# Nanobody swaps against a MerR family transcriptional regulator

Target, a MerR family transcriptional regulator from Lactobacillales (possibly a single domain): MIIDIALLKKMSVSIGEAANITGVPIRKLRYWEDKHIIQSVDEGLNKTRKFDYYEIKKIILIKELLDEGYTLEKAAEKVAIRIKNLQEAFDKMEQSQKEEPSSD

Starting nanobody, numbered sequentially along the chain: QVQLVESGGGSVQAGGSLRLSCAASGVTFGIFAMGWFRQAPGKQREFVAAILWFNGRTYYADSVKGRFTITRDNAKNTMYLQMDSLKPEDTAVYYCNAVNLLGSAEEFGYWGQGTQVTVSS

Structure prediction before any mutation:
């Protein structure tokens, strides 16, 4: 079984860290956030913008589709579906995780 | 894709220390986080500690805060767990886990084979 899904949702990074991880410049990430393609969550007393695992995965997938020649609008649409499916799969796994992680 | 090998387990007296290592190999450039879990006989596997790979931010279970320290060495793709002030209730098989940004949901994470830690009173 994989890492605790609740903990995965708590693991978040700043916009600068997201840019370093994904190779997407901060100005593009800000633009994507302005277009509601990606979303930050508040963290800490000053509500610093943070991006969780799902948002980092979204950024990577969008960049891959852009490199393949898709427009940002089309890439974002395709990636939104993939991330929704991933979240639903994890939610289903989380519901069944009242017991031990799967062995072998 | 990613292989994880734990080492450093063993037997110690209560109050002693151990240092676990987990070396990652294979396609490691997509690792988002690594962590330690443990499972005692007859109990559910429980979270111990985790570290974000790119910035080193750490998370700990309440039961180990102040006693255990997780660290990383990016150059060696290795994570460490320094376990101090060990108690008999820390006795368990300790598992290394890695969470990957690449691949599908089924390729989401990887587990090591486990290393035994035994703490005698």
């Amino acid at each position: 079984m994989i890492i605790d899904i609740a903990l995965l949702k708590k693991m978040s990074v700043s916009i600068g860290e997201a840019a370093n991880i994904t190779g997407v410049p901060i100005r593009k990430l800000r633009y994507w956030e302005d277009k509601h393609i990606i979303q930050s969550v508040d963290e800490g007393l000053n509500k610093t913008r943070k991006f969780d695992y799902y948002e980092i995965k979204k950024i990577i997938l969008i960049k891959e589709l852009l490199d393949e020649g898709y427009t940002l609008e089309k890439a974002a649409e395709k990636v939104a579906i993939r991330i929704k499916n991933l979240q639903e799969a994890f939610d289903k796994m989380e519901q069944s995780q009242k017991e031990e992680p799967s062995s072998d | 894709q990613v292989q994880l090998v734990e080492s450093g387990g063993g037997s110690v007296q209560a109050g002693g220390s151990l240092r676990l290592s987990c070396a990652a190999s294979g396609v490691t450039f997509g690792i988002f986080a690594m962590g330690w879990f443990r499972q005692a006989p007859g109990k559910q596997r429980e979270f111990v500690a985790a570290i974000l790979w790119f910035n080193g931010r750490t998370y700990y279970a309440d039961s180990v805060k102040g006693r255990f320290t997780i660290t990383r060495d990016n150059a060696k793709n290795t994570m460490y767990l320094q376990m101090d002030s060990l108690k008999p209730e820390d006795t368990a098989v300790y598992y290394c886990n890695a969470v990957n940004l690449l691949g599908s949901a089924e390729e989401f994470g990887y587990w090591g084979q486990g290393t035994q830690v035994t703490v005698s009173s």

All structures and binding outcomes here were predicted by computer, and none was measured.

## The CDRs and the target's N-terminal stretch

For the Y59H+F108Y mutant, expected binding was on par with that of the template, the best design so far and at this point the starting nanobody. H59 in CDR2 traded the target's L7 and M11 for K10. Y108 in CDR3 kept target F90 but exchanged I2, L8 and Y53 for I3. Neither swap was kept.

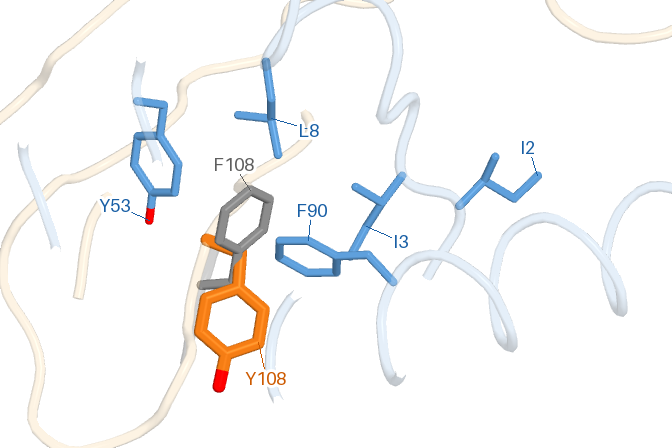
F108Y, with the old side chain gray, the new one orange, and target I2, I3, L8, Y53 and F90 blue. These views use one predicted model apiece and draw its polar contacts as dashes; only those that persist from model to model count as bonds in the text.

With F54I+A105Y, predicted binding strength grew. The smaller I54 in CDR2 held target I21 but let go of V13 and E17. In CDR3, A105 had only grazed target L86, whereas Y105 lay against R82 and hydrogen-bonded to its backbone. Tyrosine's reach may have outweighed the lost packing. This mutant became the template.

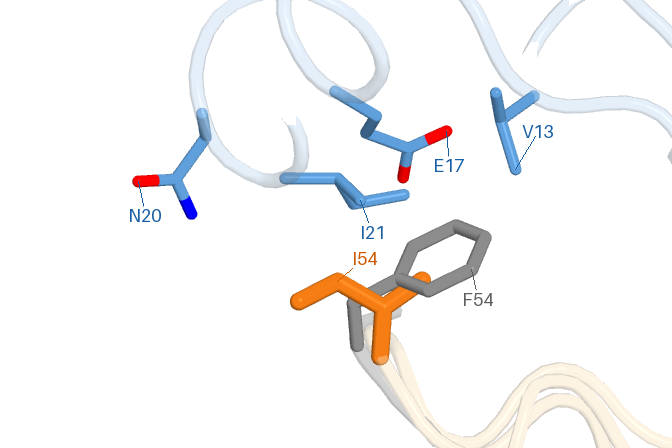
F54I beside target V13, E17, N20 and I21.

Carrying V99P+G103Y, the binder was predicted to attach about as firmly as the template. P99 kept target L8 and Y53 but lost I3. Y103 rested on target L61 and R82, giving up glycine's backbone hydrogen bond to K57. Gains and losses along CDR3 may have cancelled, and the template stood.

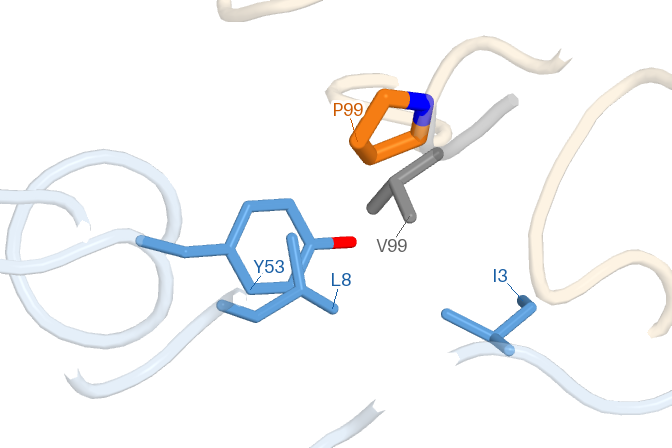
V99P beside target I3, L8 and Y53.

## CDR1 and CDR2 around target M11

For F32W+A33S+F108I, expected binding was far stronger than the template's. In CDR1, W32 retained target M11 and Y53, lost L8, and added V13, D52 and I56, while S33 stayed on M11. I108 kept target F90 and traded I2 and L86 for Y53. The broad indole plausibly bridged the target's M11 loop and Y53 helix better than phenylalanine, though its share of the gain was not isolated. All three swaps were carried forward.

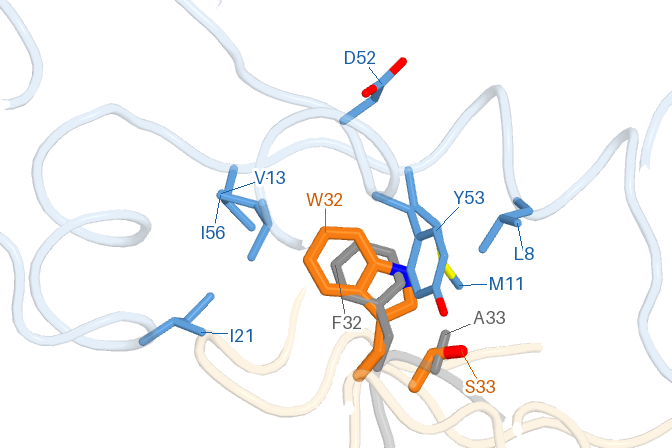
F32W+A33S among target L8, M11, V13, D52, Y53 and I56.

With S33R+N55Q, predicted binding strength shrank sharply. In the template, S33 sat against target M11 and N55 hydrogen-bonded to target E17. The mutant could not be placed reliably, so its contacts were unknown, but a long, charged arginine may have fitted poorly beside the methionine. Both swaps were dropped.

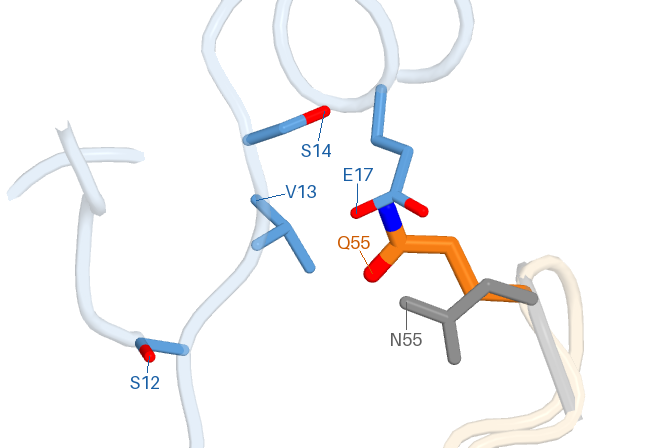
N55Q laid onto the template's pose, near target S12, V13, S14 and E17.

Carrying I54L+Y59L, the binder was predicted to attach far less firmly, so the template stayed. L54 kept target I21 and added E17, while L59 moved from target M11 to K10. The binder's S33 also lost M11. Poorer cover of that methionine may have mattered, but H59 had shifted similarly without a net penalty, so the contacts did not fully explain the drop.

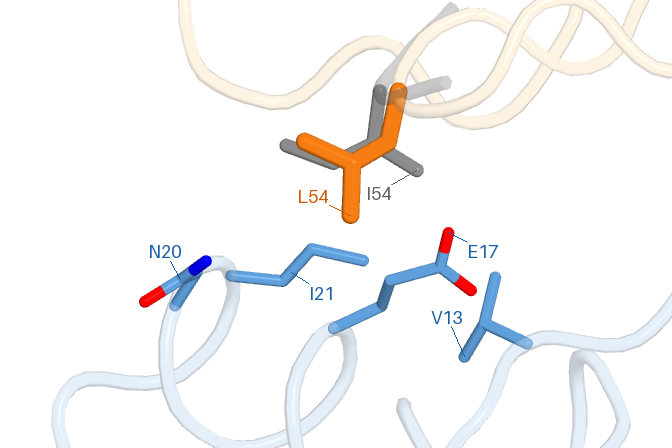
I54L beside target V13, E17, N20 and I21.

For S33M+Y59F+L102F, expected binding was weaker than the template's. M33 reached target L7 as well as M11, and F59 sat on M11 as tyrosine had. F102 settled against target I60, where leucine had only brushed K57 and I60. These added hydrophobic contacts offered no explanation for the loss, and the mutant was set aside.

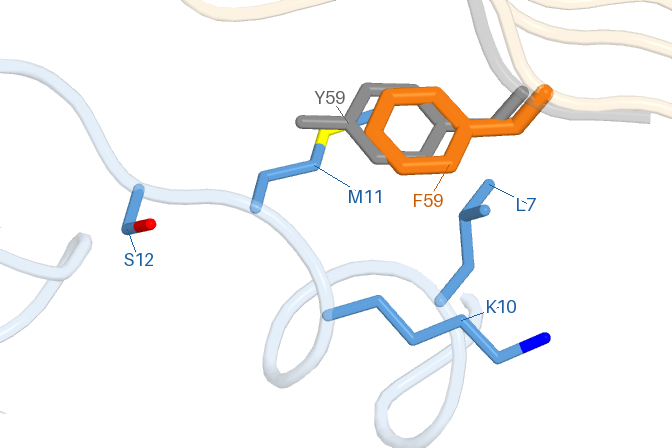
Y59F beside target L7, K10, M11 and S12.

With W32N+L52S+R57F, computed binding strength fell steeply, and no dependable complex emerged. The template's W32 and L52 had both covered target M11 and V13, so small polar replacements probably stripped away hydrophobic packing. Removing R57's positive charge from near target K50 did not rescue the combination, and nothing was kept.

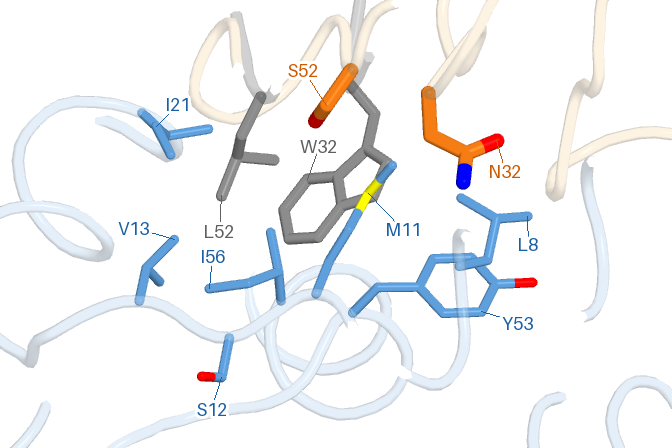
W32N+L52S among target M11, V13, Y53 and I56.

Carrying W32M+Y110I, the binder was predicted to hold far less firmly. M32 kept target M11, Y53 and I56 but lost V13 and D52. Y110 had scarcely met target I2, and I110 made no lasting contact. Elsewhere, the binder's N100 lost its backbone hydrogen bond to target Y53. A flexible methionine may have been a poor substitute for a flat, rigid ring, although either swap could have contributed. The template was unchanged.

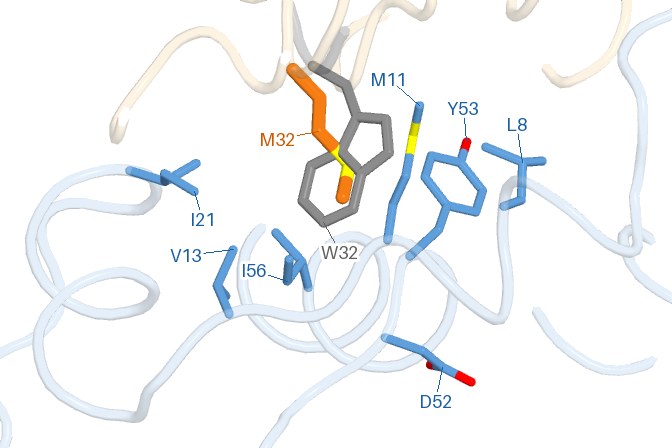
W32M among target M11, V13, D52, Y53 and I56.

## CDR3, the target's N-terminus and its F90 helix

For Y105F+G109R, expected binding was weaker than the template's. Y105 by now lay along target L86, A89, F90 and M93, and F105 kept all but L86. G109 had skimmed target I2, whereas R109 leaned on I3 and M93. The missing hydroxyl or the new charge among nonpolar side chains could have been responsible. Neither swap was retained.

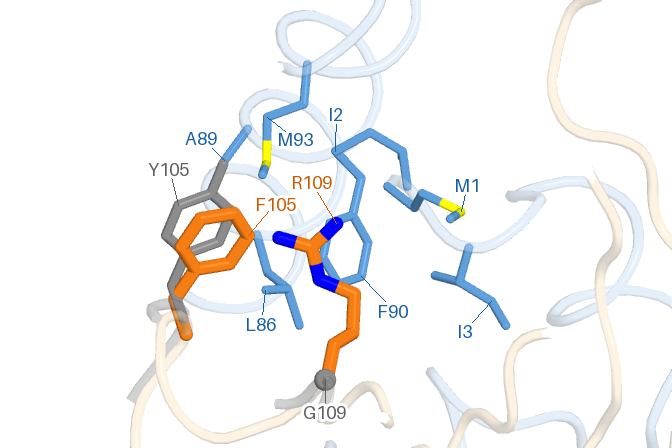
Y105F+G109R near target I2, I3, L86, A89, F90 and M93.

With G30R+G109S, predicted binding strength rose. R30 in CDR1 lightly touched target I60, where glycine had made no stable contact. S109 formed a hydrogen bond to the backbone of target I2, although Y105 lost target A89. A loop's backbone often has polar groups free to pair, which may have suited the small serine. The pair entered the template.

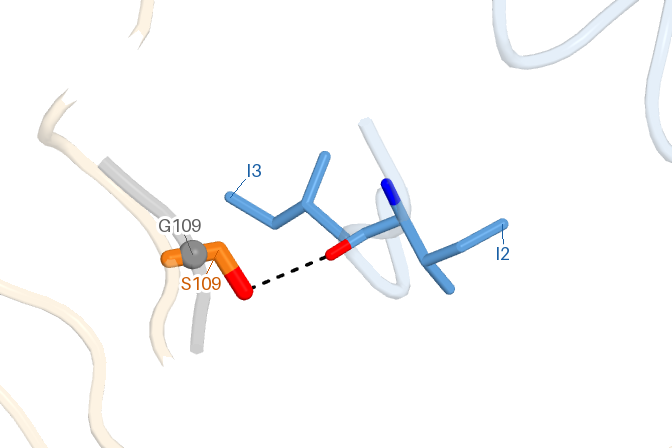
G109S beside target I2 and I3.

Carrying G103A+Y105S, the binder was modelled as attaching less firmly. A103 preserved the backbone hydrogen bond to target K57. S105 gave up tyrosine's packing against target M93 and made only glancing contact with M1, L86 and F90, suggesting that serine was too short for this hydrophobic surface. The swaps were discarded.

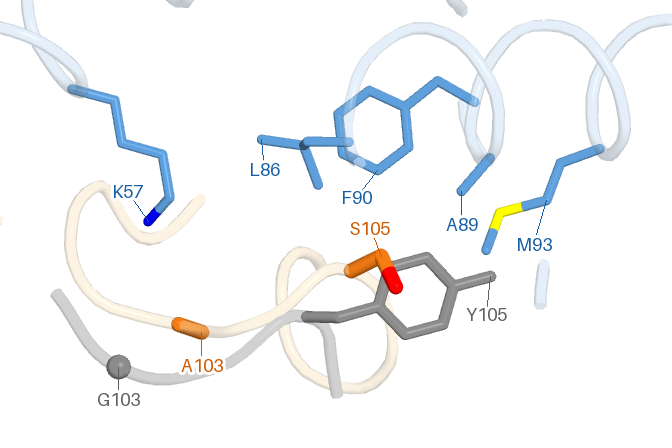
G103A+Y105S near target K57, L86, A89, F90 and M93.

## The target's M11 loop and its E17 and Y53 helices

For W32L+V99D, expected binding was far weaker than the template's, with no trustworthy placement on the target. W32 and V99 had both pressed against target Y53. Shrinking the first probably cost packing, and aspartate at the second may have buried an unpaired charge. The template remained.

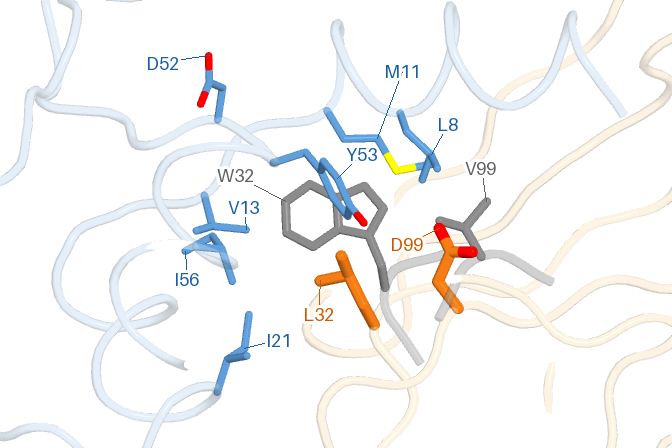
W32L+V99D among target L8, M11, V13, Y53 and I56.

With R30L+L52N+Y59K, predicted binding strength declined. Position 30 shifted from target I60 to I21. N52 and K59 both kept target M11 but lost V13 and L7, respectively. The binder's S33 also left M11, and S109 lost its hydrogen bond to target I2. New contacts around target S12 and V13 apparently did not compensate, and the mutant was dropped.

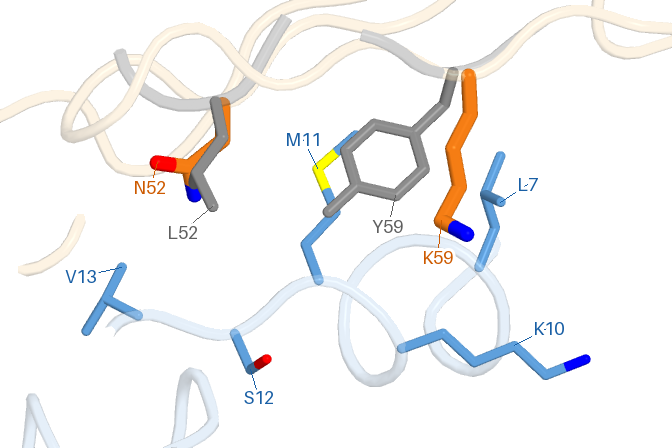
L52N+Y59K near target L7, K10, M11, S12 and V13.

Carrying N55V+N100S, the binder was predicted to attach more firmly. V55 still touched target E17 but lacked asparagine's hydrogen bond to it. The binder's R57 gained a salt bridge with E17 and a hydrogen bond to the backbone of target S12, so valine may have freed the glutamate for a charged partner. S100 preserved the backbone hydrogen bond to target Y53. Both swaps joined the template.

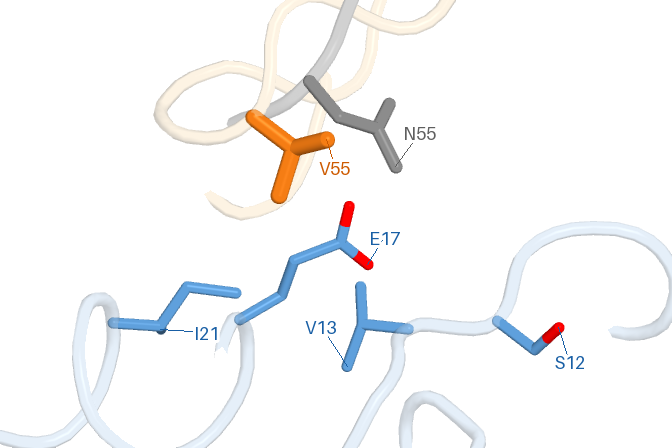
N55V beside target S12, V13, E17 and I21.

For A50E+Y59F, expected binding was far weaker than the template's, and the complex could not be modelled with confidence. A50 had sat at the edge of target L7 and M11, with Y59 against M11. Glutamate may have brought unwelcome bulk and charge to that nonpolar patch, though Y59F was never tested alone. Neither was adopted.

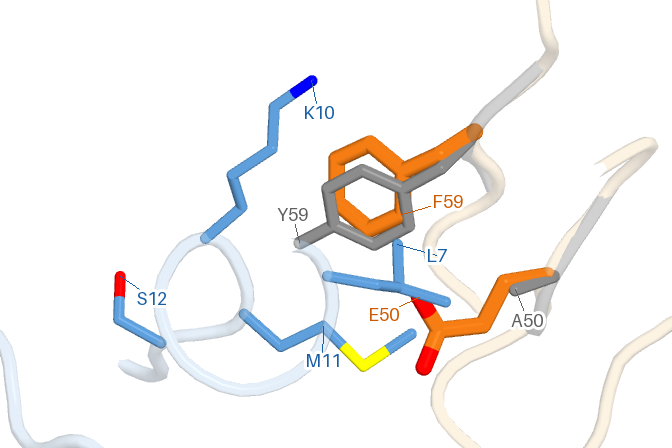
A50E+Y59F laid onto the template's pose, near target L7, K10, M11 and S12.

With S33E+L101Y, predicted binding strength dropped sharply, again without a reliable structure. S33 had touched target M11, while L101 had nestled among target Y53, I56 and I60, its backbone hydrogen-bonded to K57. A charge beside the methionine or an oversized ring against the helix could each have disrupted the fit. The template was retained.

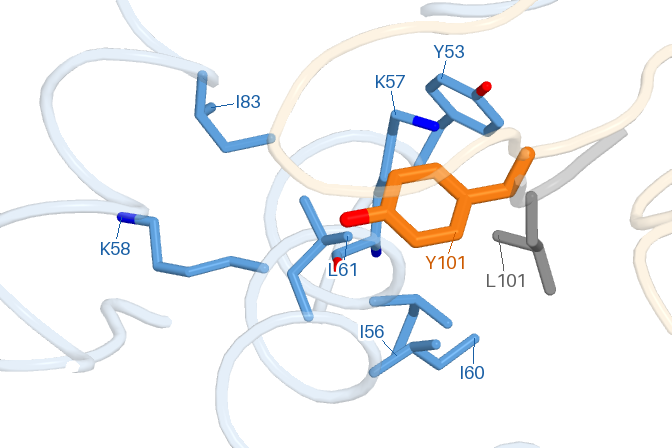
L101Y laid onto the template's pose, near target Y53, I56, K57 and I60.

## The whole interface

The best design carried G30R+F32W+A33S+F54I+N55V+N100S+A105Y+F108I+G109S. Its interface was confidently modelled, and its predicted binding was far stronger than the starting nanobody's.

Final sequence: QVQLVESGGGSVQAGGSLRLSCAASGVTFRIWSMGWFRQAPGKQREFVAAILWIVGRTYYADSVKGRFTITRDNAKNTMYLQMDSLKPEDTAVYYCNAVSLLGSYEEISYWGQGTQVTVSS

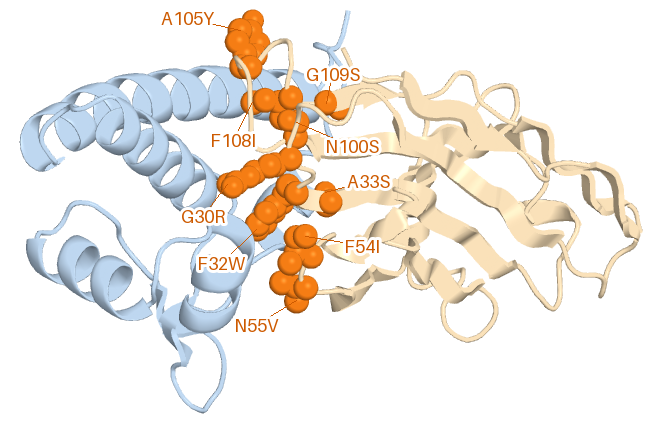
The final complex, with the target pale blue, the binder pale orange and side chains that differ from the start as orange spheres.

The predictions favored broad hydrophobic cover of the target's M11 loop and Y53 helix, although swaps always came in groups, so each position's preference was inferred. On the binder, this meant tryptophan at 32 to span both surfaces, a small residue at 33, L52 and Y59 around the methionine, and aliphatic V99 and L101 against the helix. Tyrosine at 105 and isoleucine at 108 covered a second patch around target L86 and F90.

The favored polar contacts were backbone hydrogen bonds from binder positions 100, 101 and 103 to target Y53 and K57, serine at 109 pairing with the backbone of target I2, and R57 meeting target E17 beside a valine at 55. The predictions disfavored mutants that replaced W32, shortened Y105, made position 52 polar, or brought charge to positions 33, 50 or 99. Extra hydrophobic contact alone did not ensure stronger predicted binding.